The target was the ubiquitin-like-conjugating enzyme ATG10 from Cyclophyllidea.

Target sequence: MNTGTLSAPDYNSSLAKVYSVLQEASLTDIWKLESFTTSPYPELVCYHDCQISSVPARLEYRTTYNEAFAVPTFLFRGSLDDGSQVPLSYFWQSFSKASDHSQSDLWSVISQTEHKATGVPYFFLHPCKTRTLMLDINPPTATSYLIFWLSFVARYFDIFIPPSITFI

Starting minibinder sequence: MTKNEINKLIFKDFNKFRDLQYKFKKTKTLEDYEKIKEMFEYMKKKYDPKNTLMGVVKMIGEMHIKKYEGILKQ

Modelled complex:
Amino acid sequence: MNTGTLSAPDYNSSLAKVYSVLQEASLTDIWKLESFTTSPYPELVCYHDCQISSVPARLEYRTTYNEAFAVPTFLFRGSLDDGSQVPLSYFWQSFSKASDHSQSDLWSVISQTEHKATGVPYFFLHPCKTRTLMLDINPPTATSYLIFWLSFVARYFDIFIPPSITFI
Amino acid sequence: MTKNEINKLIFKDFNKFRDLQYKFKKTKTLEDYEKIKEMFEYMKKKYDPKNTLMGVVKMIGEMHIKKYEGILKQ
């Protein structure tokens, strides 16, 4: 039955396939696959180094799995050179470029949480609308589920996803 | 037509769109690039832009076409 969800085994296998495409595209200097002994879910991590008001910063974008909702979820944060956290308002600029209705539904789904394995605080896209989105799309395979979901969220953060990922 | 039936058609057309992109990646010709753009415009006219799947396809297609345009200018 299609419920707009992705099972944990399907998330794990699909994420591995996505990572292998990133490897073939020679993008593993930016994209990392991480695992934690306290979690059965590997995580796909993208780092972006930039400057915010002439201060060096590192932005981090992380795909993980939410057991309670049975969907992938997206965590993001940034650190300035002095260790302080990049404010949410910086990320909002990216959101505004992605949609005609940039302030409406996306802002309603951003919250804060702590990473289950590390305790590090992240902003995250709340999964409440992910099930509805993916039920509506009804992708034919688990891998296509992850690809279309990742493509959707990556657009809002101006994260490059190589076109070859859609060929899986 | 139901939404599920429409989405199956969109996925089928997206597969054709993907195959054209694969050919362009091999040839890198203007002719094959134009075929990609023609298929994208066809899909945008054929399907309701408010359909959630078509919205995602549109976002993917815009990003890919921009990348391919850059390749041709090399």

Every structure and effect reported here came from a computed prediction of the interface, not from measurement.

The first variant changed F to I at position 11 and H to M at position 64 of the starting binder, the initial reference. F11, in helix 1, had lain against target I137, N138, P139, P140 and F148, and H64, in helix 3, against target P163 and T166. The pair was predicted to weaken binding. No reliable pose emerged, so although either ring may have been missed, neither substitution could be singled out.

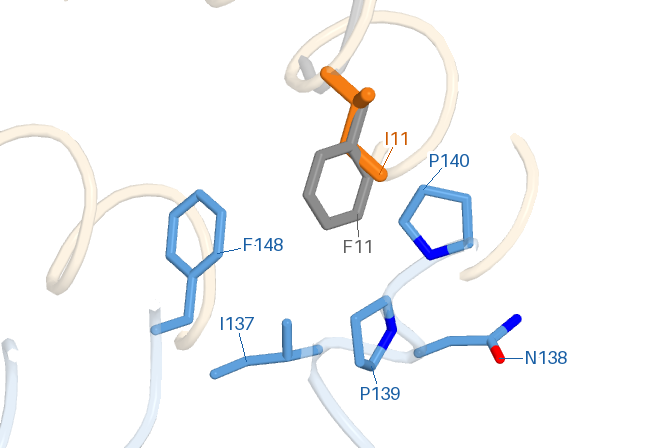
F to I at position 11, overlaid on the reference pose by target I137, N138, P139, P140 and F148, with the old side chain gray, the new one orange and target residues blue. The close-ups each come from a single predicted structure, whose polar contacts are dashed; some don't hold up in repeat predictions, and the text doesn't count them.

The second variant changed K to Y at position 3 and K to F at position 25, both in helix 1. K3 had formed a salt bridge with target D136, while K25 had only grazed target F167. Computed binding stayed about level, and the reference was kept. Y3 packed against D136 and hydrogen-bonded to its backbone, perhaps offsetting the lost charge pair, while F25 made no lasting contact.

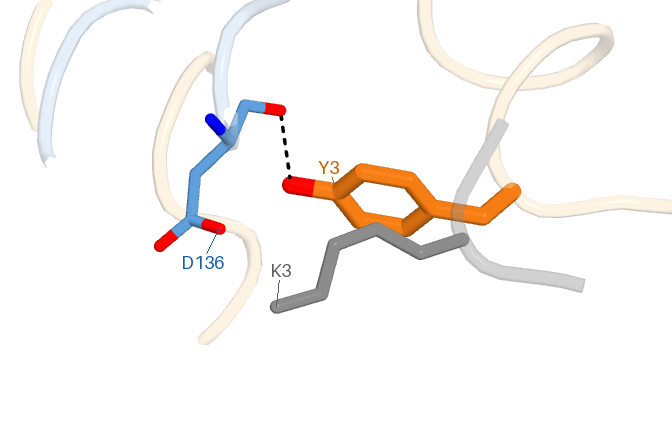
K to Y at position 3, beside target D136.

Next came L to F at position 53, in helix 3, where leucine had rested on target I137 and F148. The calculation disfavored it. The new contacts were uncertain, but since phenylalanine is also hydrophobic, its size or rigid shape was the likelier problem.

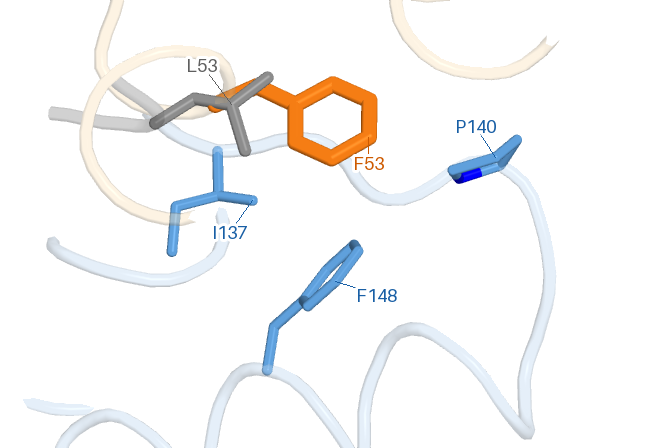
L to F at position 53, with target I137, P140 and F148.

Another variant combined N to L at position 7 with M to E at position 59. N7, in helix 1, had hydrogen-bonded to the backbone of target D136 and I137, and M59, in helix 3, had leaned on target R155. Computed binding went down, and the binder could not be placed reliably. A leucine side chain cannot make those hydrogen bonds, and any attraction between glutamate and R155 apparently fell short of rescuing the pair.

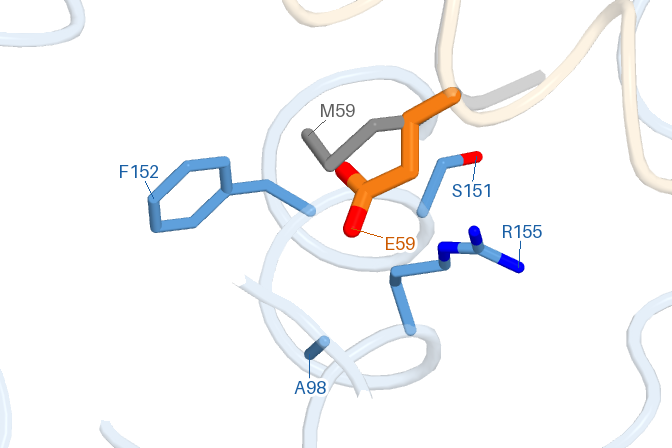
M to E at position 59, overlaid on the reference pose by target A98, S151, F152 and R155.

F to N at position 11 replaced only the ring that had covered target I137 through P140 and F148. This variant was predicted to bind worse. Its pose was uncertain, but the result suggested that this reference depended on the ring's broad nonpolar contact, which a small amide could not supply.

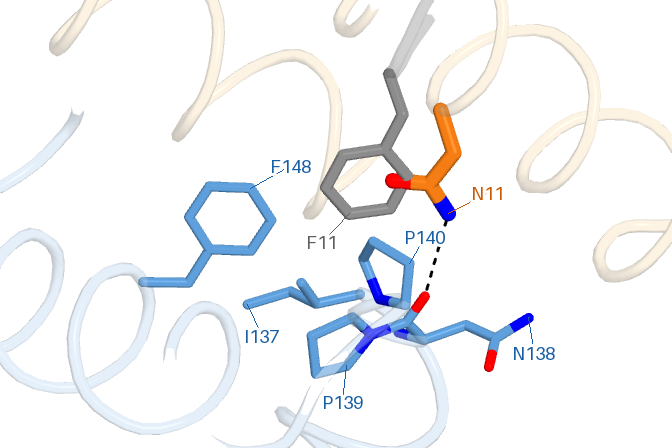
F to N at position 11, with target I137, N138, P139, P140 and F148.

I to V at position 60 shortened a helix 3 side chain that had touched target F148, S151 and T166. The substitution was predicted to be neutral and was not retained. Valine only brushed S151 and T166, so a little packing could apparently be spared here.

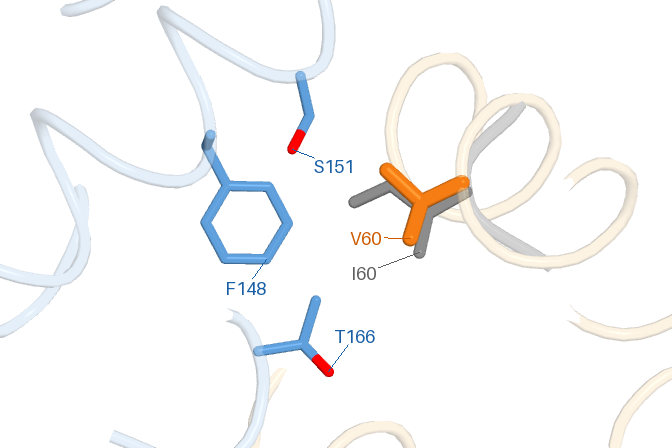
I to V at position 60, with target F148, S151 and T166.

M to Q at position 59 put a polar side chain of similar length where methionine had met target R155. Computed binding was essentially unchanged, and methionine stayed. The position seemed tolerant of polarity, though no dependable pose showed what glutamine did.

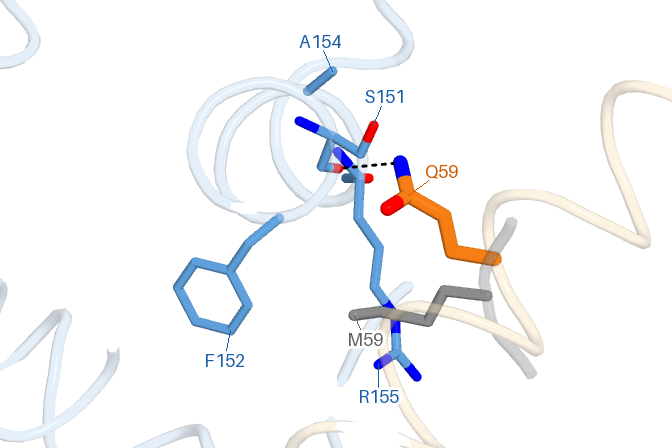
M to Q at position 59, with target S151, F152, A154 and R155.

L to Y at position 53 again replaced the leucine lying on target I137 and F148. It was predicted to be deleterious, and its contacts could not be assigned. With phenylalanine also disfavored, the simplest inference was that an aromatic ring fitted this site poorly.

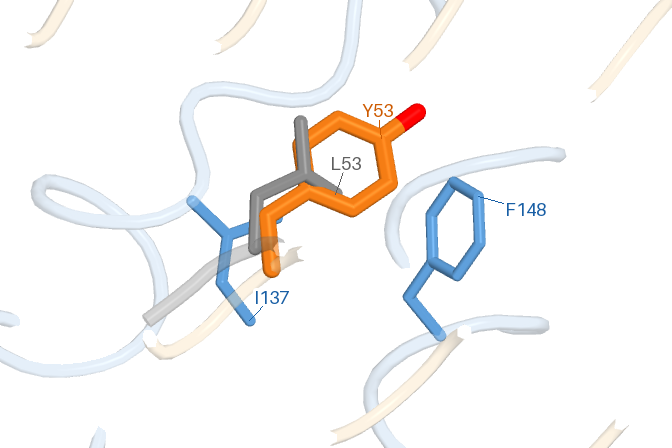
L to Y at position 53, with target I137 and F148.

The next variant carried R to F at position 18 and V to D at position 57. R18, in helix 1, had lain along target F167, and V57, in helix 3, had just reached target F148. The combination was predicted to weaken binding and gave no trustworthy pose. A carboxylate near the nonpolar F148 could have been costly, but so could a ring at position 18.

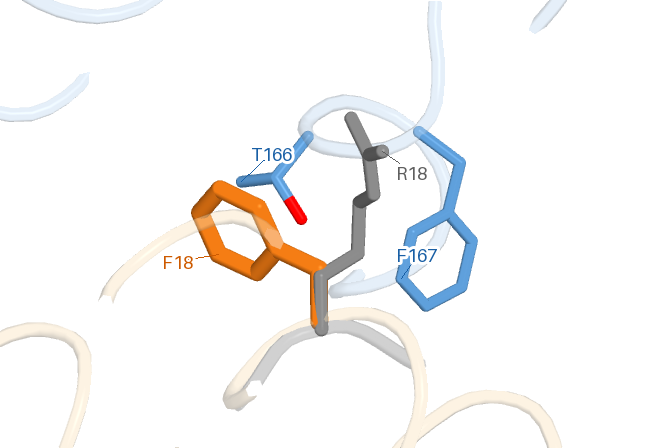
R to F at position 18, overlaid on the reference pose by target T166 and F167.

Y to K at position 22 was paired with E to D at position 62. Y22, in helix 1, had contacted target F167, whereas E62, in helix 3, had no consistent partner on the target. The calculation favored this variant, and it became the reference. K22 still lay against F167, D62 stayed off the interface, and binder R18 gained contact with target T166. Lysine can offer an aromatic ring both a hydrocarbon stretch and a positive charge, but the contacts did not establish which substitution helped.

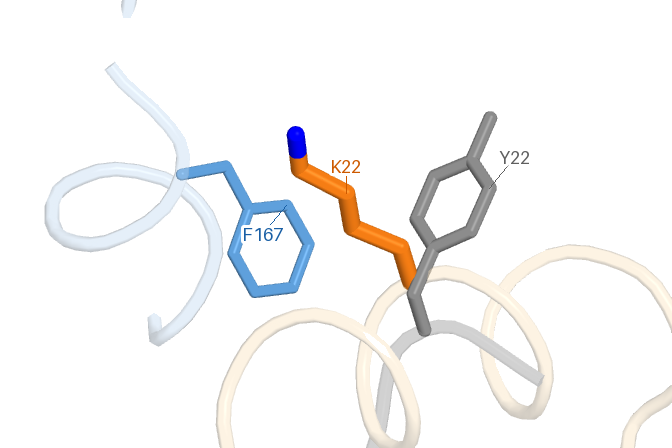
Y to K at position 22, beside target F167.

On that background came R to V at position 18 and M to N at position 63. R18 had touched target T166 and F167, and M63, in helix 3, had skimmed target I161. Computed binding went up, and both substitutions joined the reference. V18 packed against F167, while N63 made glancing contact with target R155. A compact nonpolar residue may have suited F167 better than a long charged one, although the two effects were not separated.

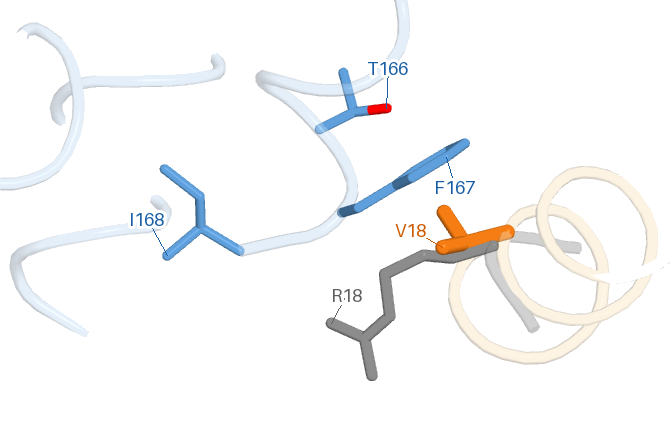
R to V at position 18, with target T166, F167 and I168.

K to Y at position 67 followed, in helix 3, where lysine had rested on target F160. The variant was predicted to bind far better and became the reference. Tyrosine kept the F160 contact and also reached target P163. Aromatic rings pack well against both phenylalanine and proline, so bridging the two probably accounted for the large gain.

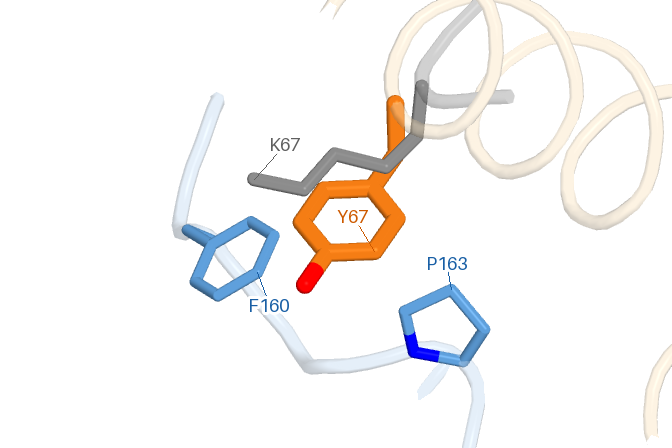
K to Y at position 67, with target F160 and P163.

F to N at position 14 replaced a helix 1 ring that had sat against target F148 and T166. Computed binding went down, so phenylalanine was kept. Asparagine lost T166 and scarcely reached F148, which pointed to missing hydrophobic packing as the cause.

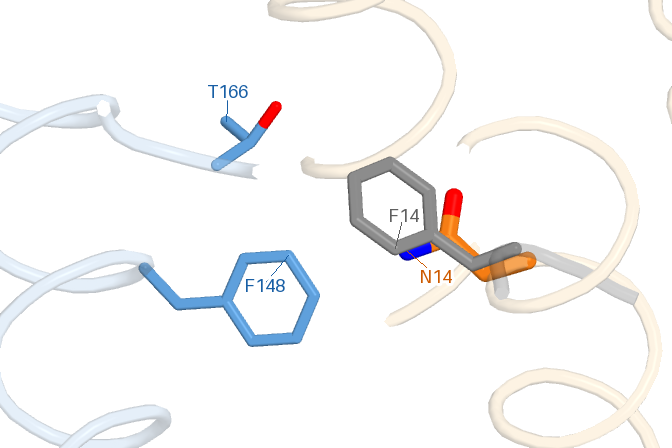
F to N at position 14, with target F148 and T166.

K to E at position 3 was then combined with F to G at position 11. K3 had held the salt bridge to target D136, and F11 had still covered target I137 through P140 and F148. The pair was predicted to be neutral and was not carried forward. E3 had no stable contact, G11 only grazed D136 and I137, and the binder shifted. Its N7 traded two hydrogen bonds to the target backbone for packing and a different hydrogen bond with D136, while its F14 left target T166 and gained I137. This rearrangement, or support from the substitutions retained by then, may explain why losing F11 was tolerated here but not earlier.

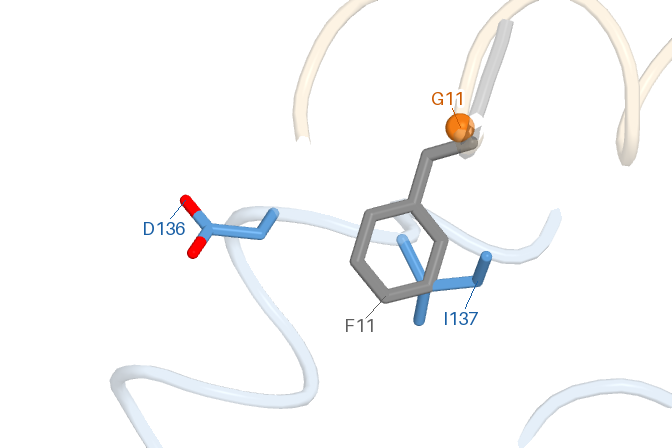
F to G at position 11, with the reference binder overlaid on the new pose by target D136 and I137.

V to W at position 18 came with I to F at position 60. In the reference, V18 had contacted target T166 and F167, and I60 target F148 and S151. The calculation strongly disfavored the pair, and no reliable pose was found. One or both rings may have been too bulky to let the helices settle on the target.

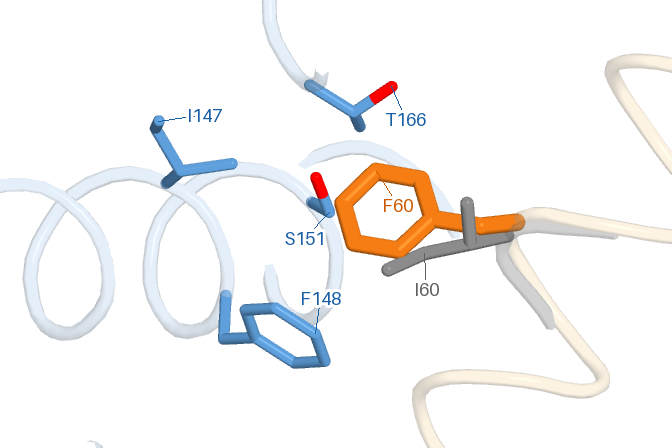
I to F at position 60, overlaid on the reference pose by target I147, F148, S151 and T166.

The best design overall was the reference carrying V18, K22, D62, N63 and Y67. It had a confidently modelled interface and was predicted to bind far better than the start.

Final sequence: MTKNEINKLIFKDFNKFVDLQKKFKKTKTLEDYEKIKEMFEYMKKKYDPKNTLMGVVKMIGDNHIKYYEGILKQ

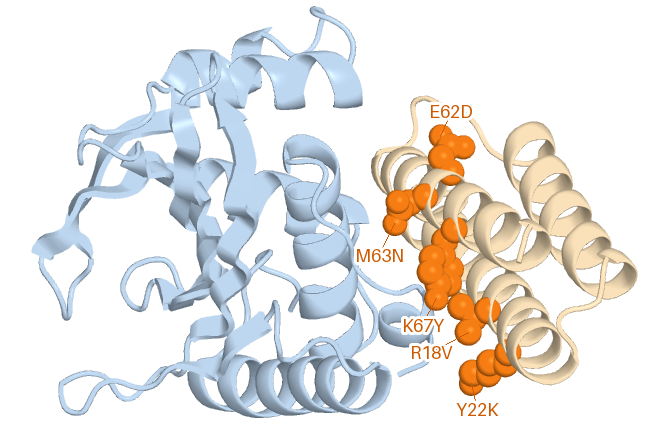
The final complex, with the target pale blue, the binder pale orange and side chains that differ from the start as orange spheres.

The predictions favored a largely nonpolar face on binder helices 1 and 3, with F11, F14, L53, V56 and I60 gathered around target F148. The clearest single gain came from tyrosine at position 67, spanning target F160 and P163. Position 14 preferred its aromatic ring to a small amide, as did position 11 in the starting design, although a later variant did without that ring. Position 53 preferred leucine, and position 60 accepted isoleucine or valine. Valine at 18 and lysine at 22 were favored against target F167, each as part of a pair. Binder K3, N7 and T52 supplied polar contacts around target D136, but the salt bridge appeared dispensable, and position 59 tolerated glutamine.

The calculation argued against aromatic rings at position 53 and asparagine at 11 or 14. On the weaker evidence of paired substitutions, it also cautioned against rings at 18 or 60, acidic residues at 57 or 59, and giving up N7 or H64.